# Editing an antibody against ribosomal protein uL29

The target, bacterial large ribosomal subunit protein uL29: MKPNEVREKSVDELTKMRGEMEEEIFRLRFRKNSGQLKQTANIKKVRRDLARVNTILNQKMAAGKETR

The starting antibody Fv: VH: QVQLVQSGAEVKKPGASVKVSCKASGYTFNFKYLHWVRQAPGQGLEWMGTIFPYKGLTNYAQKFQGRVSMTRDTSTSTVYMELSSLRYEDTAVYYCAREKQLTADDDVDQFGDPLDYWGQGTLVTVSS VL: QSVLTQPASVSGSPGQSITISCTGTSSNIGGDNGVSWYQQHPGKAPKLMIYEDSKRPSGVSSRFSGSKSGNTASLTISGLQAEDEADYYCFSDAGRGLMVFGGGTKLTVL

Predicted structure:
């Protein structure tokens, strides 16, 4: 997901997405098919999207505090 | 000012259970993994397990599987670790610790996120 | 014994540099698993010093540096000071989200 696509979403939408991504990462980290290269690539993709979502959420929450 | 504040010291007999609490503040509780780590007197750090508070998902070290239960109360931003069938070797300081939030500044291709904030520790003593 | 091997102790004189090693395998440290390092003074909770092999959290002295080569991570402390005397632990994913600490290294400043 591109940063601009993430930025267009509301705080509520991004919060839900964060929860879903964190849950998916948790399940992928602890669900095992031995030797699964495809599982490693899936985790990296979700982590990349989550990093973008978290970054944009932090920016929106900071802007909300400064905006009166 | 992330804080993790743990419950006070406990003295238990062998065969009993102990439940240690860890109250979180200063961040969005639901969306950070929390870990429990213990340290027996004069020994090193030992990872016990992870909880994801949003869904109450848990993963335990094999050594503790069947004896440990990690739960949370999202209304009070508190996680709990309960260890049952206590033995003398379970005497330790028990820590809760928060996993760092992943952001765009991090190397997302490296796994194993660090524990950036720690509780003060809870001494559990198992004695007759 | 931990799958992450650290020397039991290291020592150095004030002002010197010392290095603490943490050796694992190609499936953990040698793979895609970031290493973090924790300092623990007696009676205190551990403190994060290094993460993602070489990054320092805000507030950690630049005297602390981390690196990784092959299956070995290293924590280097330059300009050694008395307050650096503590126990040091490496920490990483041992595979599939099963986290592990190294056995720990006691640093003595002579």
């Amino acid at each position: 997901m591109k940063p601009n696509e993430v930025r267009e979403k509301s705080v509520d939408e991004l919060t839900k997405m964060r929860g879903e991504m964190e849950e998916e990462i948790f399940r992928l980290r602890f669900r095992k098919n031995s030797g699964q290269l495809k599982q490693t690539a899936n985790i990296k993709k979700v982590r990349r999207d989550l990093a973008r979502v978290n970054t944009i959420l932090n920016q929106k929450m900071a802007a909300g505090k400064e905006t009166r | 000012q992330v804080q993790l504040v743990q419950s006070g010291a406990e003295v238990k007999k062998p065969g009993a259970s102990v439940k240690v609490s860890c109250k979180a503040s200063g961040y969005t509780f639901n969306f950070k993994y929390l870990h429990w780590v213990r340290q027996a007197p004069g020994q090193g750090l030992e990872w016990m397990g992870t909880i994801f508070p949003y869904k109450g998902l848990t993963n335990y070290a094999q050594k503790f599987q069947g004896r440990v239960s990690m739960t949370r109360d999202t209304s009070t931003s508190t996680v709990y670790m309960e260890l049952s069938s206590l033995r003398y070797e379970d005497t330790a300081v028990y820590y809760c610790a928060r996993e760092k939030q992943l952001t765009a500044d991090d190397d997302v291709d490296q796994f194993g996120d660090p524990l950036d904030y720690w509780g003060q520790g809870t001494l559990v003593t198992v004695s007759s | 014994q931990s799958v992450l091997t650290q020397p039991a102790s290291v020592s150095g004189s004030p002002g010197q540099s010392i290095t603490i090693s943490c050796t694992g395998t190609s499936s953990n440290i040698g793979g895609d698993n970031g290493v973090s390092w924790y300092q623990q003074h007696p009676g205190k909770a551990p403190k994060l010093m290094i993460y993602e092999d070489s990054k320092r959290p805000s507030g950690v002295s630049s005297r602390f540096s981390g690196s990784k080569s092959g299956n070995t991570a290293s924590l280097t402390i330059s300009g050694l000071q008395a307050e650096d005397e503590a126990d040091y632990y490496c920490f990483s994913d041992a595979g599939r989200g099963l986290m592990v600490f190294g056995g720990g290294t006691k640093l003595t400043v002579l």

The site was mostly helical. One stretch offered the acidic Glu22 and Glu23 beside the aromatic Phe26 and Phe30, and another was rich in positive charge, with Lys44, Arg47, Arg48 and Arg52. Antibody residues below carry VH or VL and are numbered sequentially along each chain; unlabelled residues are the target's.

All structures and binding effects came from computation, not measurement. Each round was built on, and compared with, the best design so far.

## Round 1: glutamate in place of VH Ala104

The alanine rested against Thr55 and hydrogen-bonded to it through its backbone. With glutamate, computed binding went up, and the edit was kept.

The longer side chain preserved those contacts, reached Ala51 and formed a salt bridge with Arg52. Pairing with that positive charge probably explained the gain.

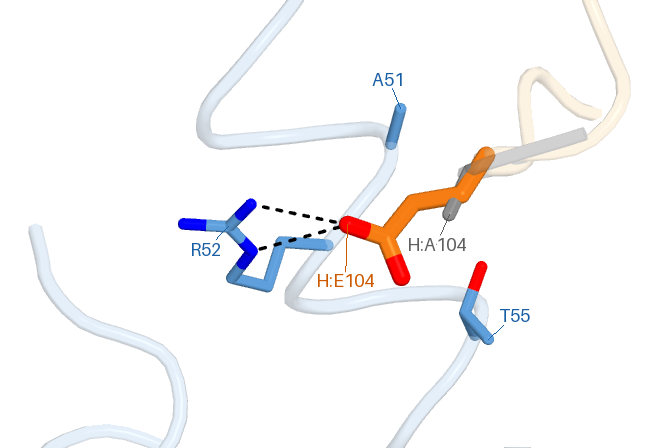
Glutamate in place of VH Ala104 near Ala51, Arg52 and Thr55, with the old side chain gray, the new one orange and target residues blue. In every panel, a dashed line is a polar contact in that particular model; some don't hold up in repeat predictions, and the text doesn't count them.

## Round 2: asparagine in place of VH Asp107

The aspartate only grazed Arg47. Predicted affinity held steady, and the edit was dropped. Asparagine stayed just as peripheral, suggesting that the charge here did little.

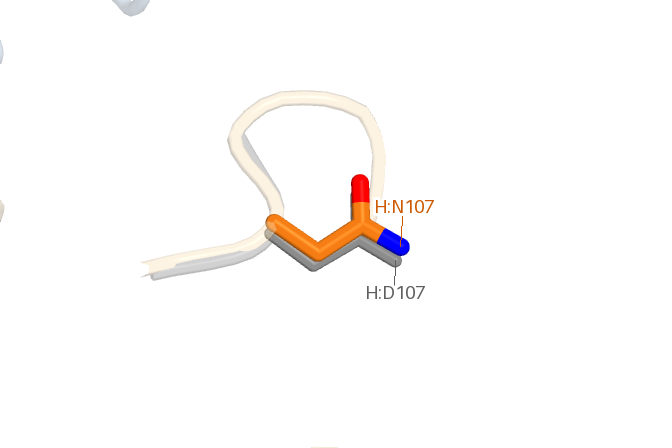
Asparagine in place of VH Asp107, with no target residue close enough to draw.

## Round 3: asparagine in place of VH Glu99

This glutamate formed a salt bridge with Arg29. Replacing it left computed binding about the same, so glutamate stayed.

Asparagine made no lasting contact, but VH Asp113 left Arg47 for Arg29, and VL Asp93 joined it. These nearby acids may have compensated.

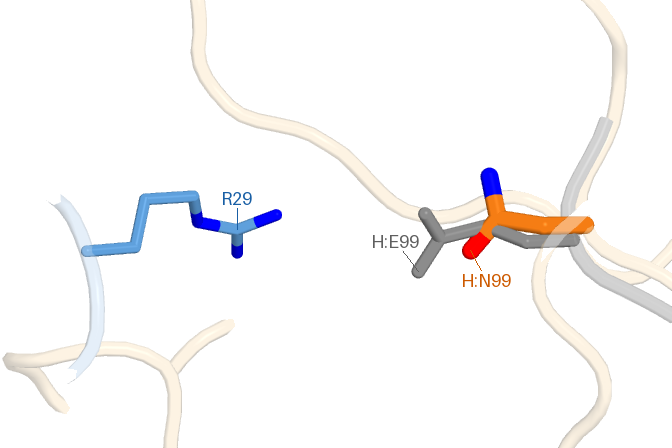
Asparagine in place of VH Glu99, with Arg29.

## Round 4: tyrosine in place of VH Phe52, alanine in place of VL Gly34

The phenylalanine lay against Glu22, Glu23 and Phe26, while the glycine had no steady target contact. Together, the edits were expected neither to help nor to hurt, and they were set aside.

Tyrosine added a hydrogen bond to the Gly19 backbone, and alanine stayed off the target. The contacts did not explain why the extra bond brought no gain.

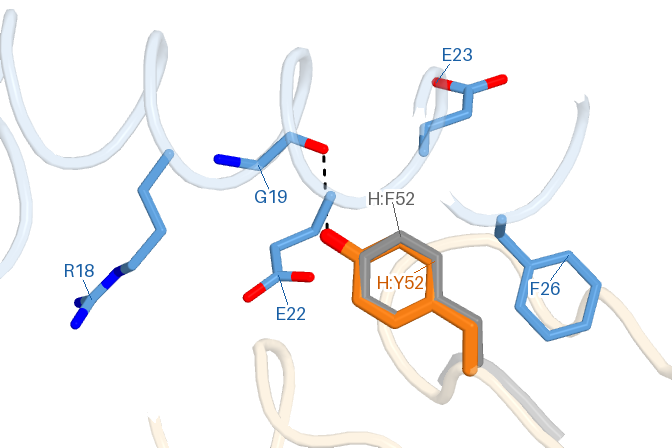
Tyrosine in place of VH Phe52, with Arg18, Gly19, Glu22, Glu23 and Phe26.

## Round 5: glutamine in place of VH Tyr33, threonine in place of VH Gln101

VH Tyr33 packed and hydrogen-bonded around Glu22 and Phe26. VH Gln101 touched Asn54 and hydrogen-bonded to Asn58. Predicted affinity barely moved, and neither edit was kept.

Only packing on Phe26 and Asn54 survived at these positions. VH Asp113 and VL Asp93 again took over Arg29, perhaps offsetting the lost hydrogen bonds.

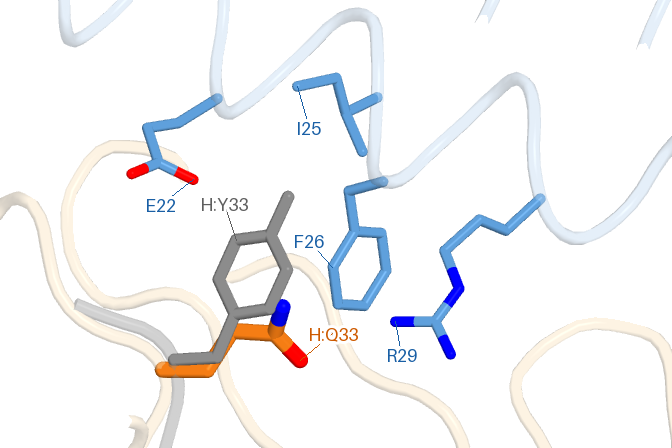
Glutamine in place of VH Tyr33, with Glu22, Ile25, Phe26 and Arg29.

## Round 6: tyrosine in place of VH Phe52, valine in place of VH Gln101

The phenylalanine sat on Glu22, Glu23 and Phe26, and the glutamine met Asn54 and Asn58. Predicted affinity increased, and both edits joined the best design so far.

Tyrosine again bonded to the Gly19 backbone, valine kept only the Asn54 contact, and VH Lys32 gained a salt bridge with Glu22. The new polar contacts may have helped, though this round could not divide the credit.

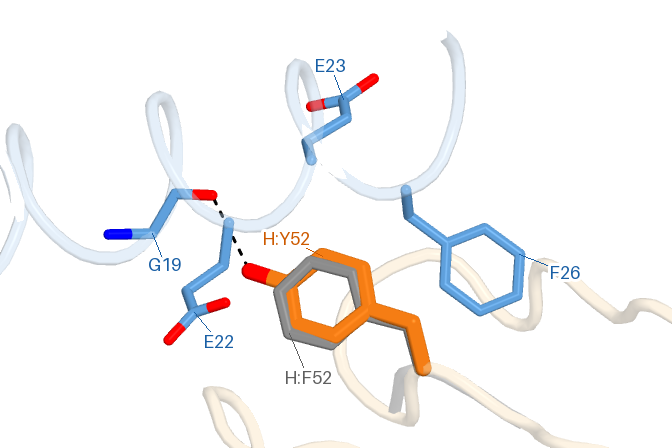
Tyrosine in place of VH Phe52, with Gly19, Glu22, Glu23 and Phe26.

## Round 7: lysine in place of VH Tyr33, histidine in place of VH Glu99

The tyrosine engaged Glu22 and Phe26, and the glutamate paired with Arg29. Computed binding went down sharply, and the pair was discarded.

Lysine lost the hydrogen bonds and sat near Arg29, while histidine found no stable partner. Both positions had tolerated neutral replacements, so adding positive charge beside Arg29 while removing its acid was a plausible cause.

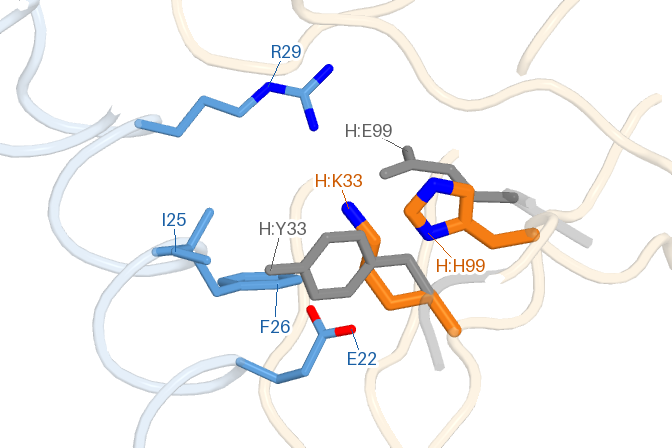
Lysine in place of VH Tyr33 and histidine in place of VH Glu99, with Glu22, Ile25, Phe26 and Arg29.

## Round 8: tryptophan in place of VH Leu102

The leucine nestled against Arg47 and Ala51, its backbone bonded to Asn54. Tryptophan was expected to hurt badly, so leucine remained.

The Ala51 contact disappeared, as did the VH Val108 backbone bond to Arg47 and the VH Lys32 salt bridge. The large ring probably fitted poorly and disturbed the loop.

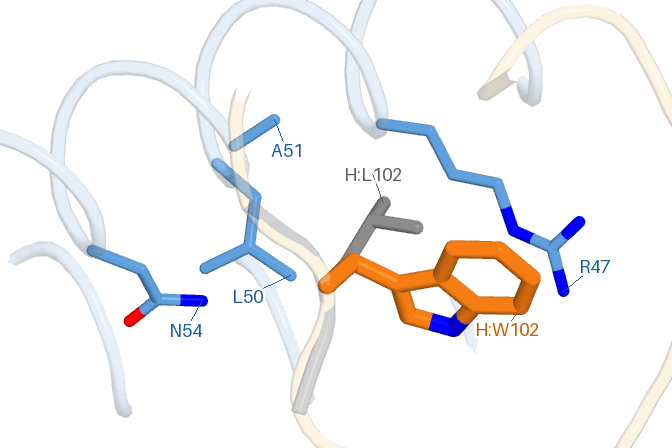
Tryptophan in place of VH Leu102, with Arg47, Leu50, Ala51 and Asn54.

## Round 9: asparagine in place of VH Lys55, valine in place of VH Asn59

VH Lys55 leaned on Glu23, and VH Asn59 on Phe30. Predicted affinity decreased, and both edits were dropped.

The new asparagine hydrogen-bonded to Glu23, and valine touched both Phe26 and Phe30. These contacts did not explain the decline, although losing a positive charge near Glu23 might have contributed.

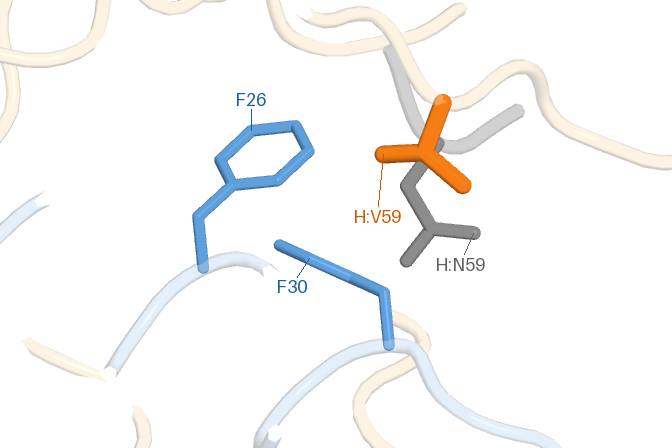
Valine in place of VH Asn59, with Phe26 and Phe30.

## Round 10: isoleucine in place of VH Tyr52, glycine in place of VH Phe111

The tyrosine spanned Gly19, Glu22, Glu23 and Phe26. The phenylalanine covered Thr40, Ile43, Lys44 and Arg47. Computed binding went down steeply, and neither edit survived.

Isoleucine lost Gly19 and Glu23, while glycine merely brushed Arg47. Removing two rings likely cost too much packing, with each one's share unknown.

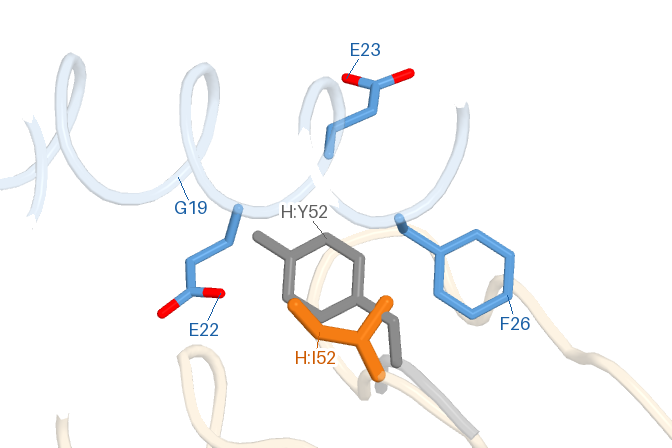
Isoleucine in place of VH Tyr52, with Gly19, Glu22, Glu23 and Phe26.

## Round 11: alanine in place of VH Leu102, tyrosine in place of VH Phe111

Both original side chains touched Arg47, with the leucine also on Ala51 and the phenylalanine on Thr40, Ile43 and Lys44. A large decrease in predicted affinity ruled the pair out.

Alanine kept only the backbone bond to Asn54. Tyrosine bonded to the Thr40 backbone but left Lys44 and Arg47. Lost packing around Arg47 was a likely cause.

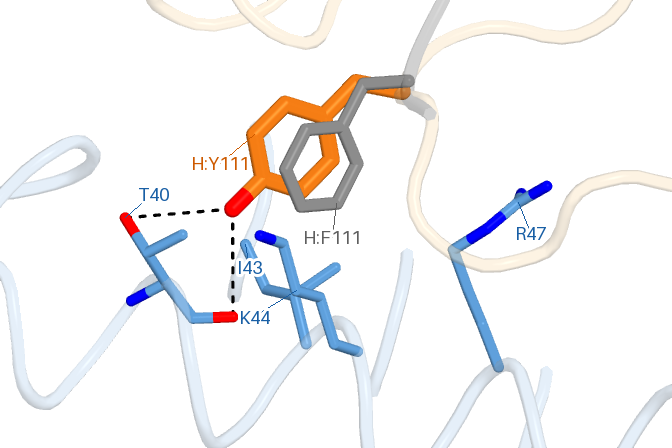
Tyrosine in place of VH Phe111, with Thr40, Ile43, Lys44 and Arg47.

## Round 12: aspartate in place of VH Thr28, asparagine in place of VH Tyr52

The threonine skimmed Arg18 and Arg68, while the tyrosine stretched from Gly19 to Phe26. These edits were expected to hurt and were not kept.

Aspartate gained a salt bridge with Arg18, but asparagine touched only Phe26. Losing the tyrosine's contacts may have outweighed the new charge pair.

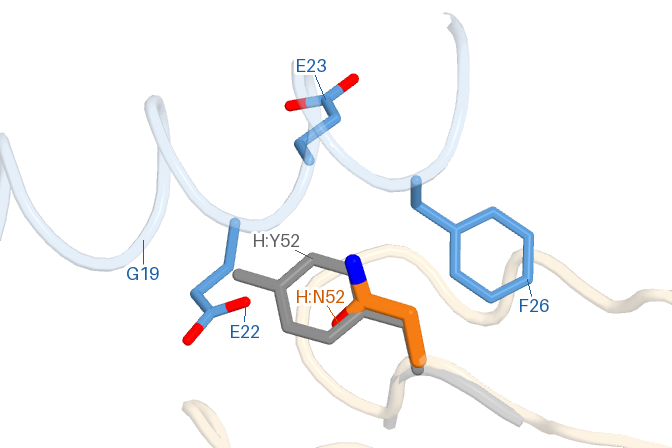
Asparagine in place of VH Tyr52, with Gly19, Glu22, Glu23 and Phe26.

## Round 13: phenylalanine in place of VH Tyr52

This edit removed the hydroxyl that bonded to the Gly19 backbone. Computed binding went down, so tyrosine stayed.

Phenylalanine still packed on Glu22, Glu23 and Phe26, pointing to the hydrogen bond as the difference. Given round 4, its value may have depended on the accompanying edits.

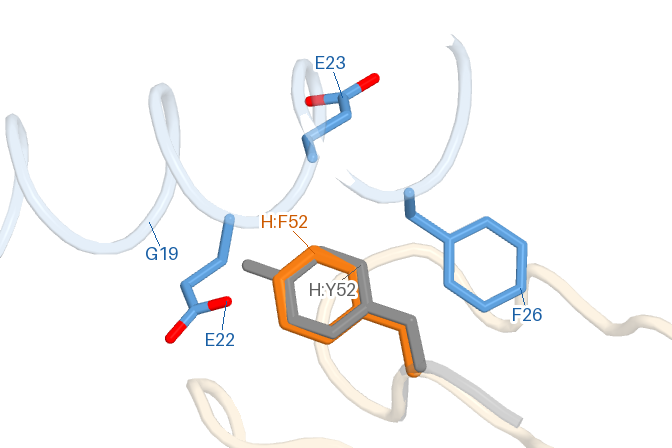
Phenylalanine in place of VH Tyr52, with Gly19, Glu22, Glu23 and Phe26.

## Round 14: valine in place of VH Leu57, tyrosine in place of VH Asp107

The leucine lay across Phe26 and Arg27, and the aspartate hardly reached Arg47. Predicted affinity decreased greatly, and both edits were abandoned.

The shorter valine lost Arg27, while tyrosine remained peripheral. So small a contact change did not readily explain the drop.

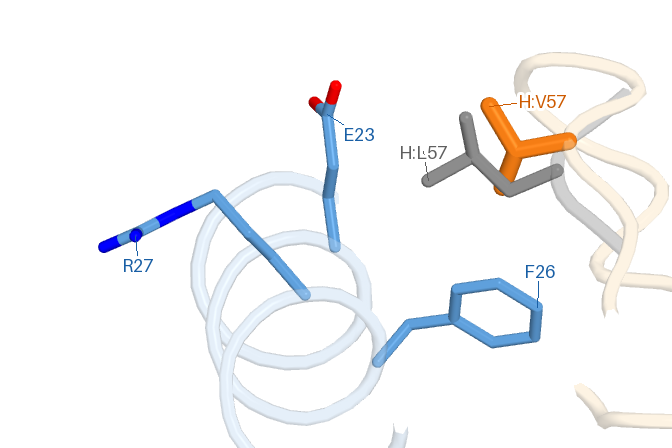
Valine in place of VH Leu57, with Glu23, Phe26 and Arg27.

## Round 15: alanine in place of VH Leu102

The leucine packed against Arg47 and Ala51. Alanine alone sent computed binding far down and was not kept.

The Asn54 backbone bond survived, but the packing and the VH Lys32 salt bridge vanished. Alongside the tryptophan result, this suggested a spot sized for leucine. It also meant that round 11's drop could not be pinned on VH Tyr111.

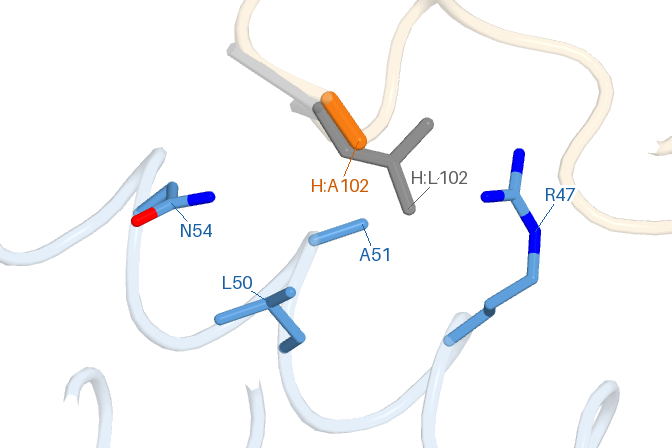
Alanine in place of VH Leu102, with Arg47, Leu50, Ala51 and Asn54.

## Round 16: glutamate in place of VH Val108

The valine rested on Arg47 and Arg48, with a backbone bond to Arg47. Glutamate was expected to hurt, and valine stayed.

Glutamate retained those contacts and added Ala51, but formed no salt bridge. Partly burying an unpaired charge may have been costly.

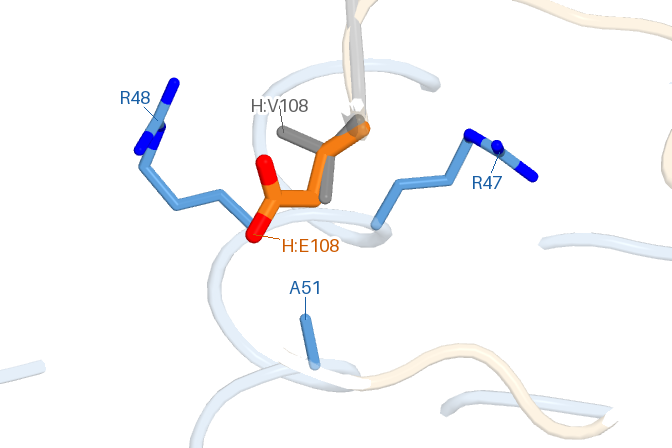
Glutamate in place of VH Val108, with Arg47, Arg48 and Ala51.

## The final design

The best design overall came from round 6: VH: QVQLVQSGAEVKKPGASVKVSCKASGYTFNFKYLHWVRQAPGQGLEWMGTIYPYKGLTNYAQKFQGRVSMTRDTSTSTVYMELSSLRYEDTAVYYCAREKVLTEDDDVDQFGDPLDYWGQGTLVTVSS VL: QSVLTQPASVSGSPGQSITISCTGTSSNIGGDNGVSWYQQHPGKAPKLMIYEDSKRPSGVSSRFSGSKSGNTASLTISGLQAEDEADYYCFSDAGRGLMVFGGGTKLTVL

It carried VH Tyr52, VH Val101 and VH Glu104. Its predicted affinity was far above that of the start, with moderate confidence in the modelled interface.

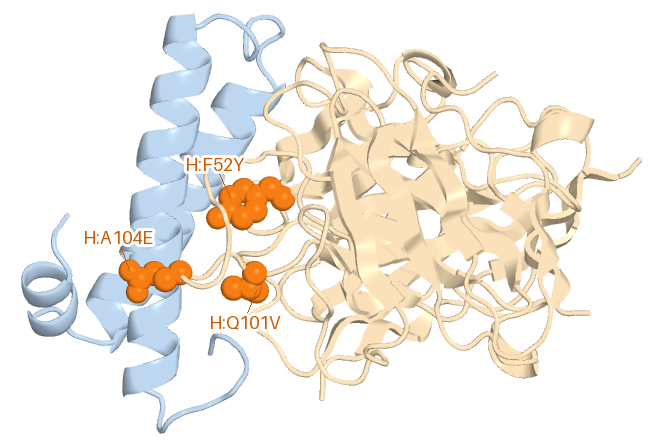
The final complex, with the target pale blue, the antibody pale orange and side chains that differ from the start as orange spheres.

## What uL29 wants from a binder

The predictions favored leucine at VH 102 against Arg47 and Ala51, glutamate at VH 104 to pair with Arg52, and tyrosine at VH 52 to cover Phe26 and bond to Gly19. They also supported keeping VH Phe111 and VH Leu57 for packing, though those were only changed alongside other residues. VH 33, 99 and 107 each tolerated a neutral amide.

The predictions argued against a much larger or smaller side chain at VH 102, losing the ring at VH 52, and probably positive charge beside Arg29. Even on this arginine-rich surface, an added acid was no sure gain: it was favored at VH 104, where it found a partner, and disfavored in place of VH Val108, where it found none.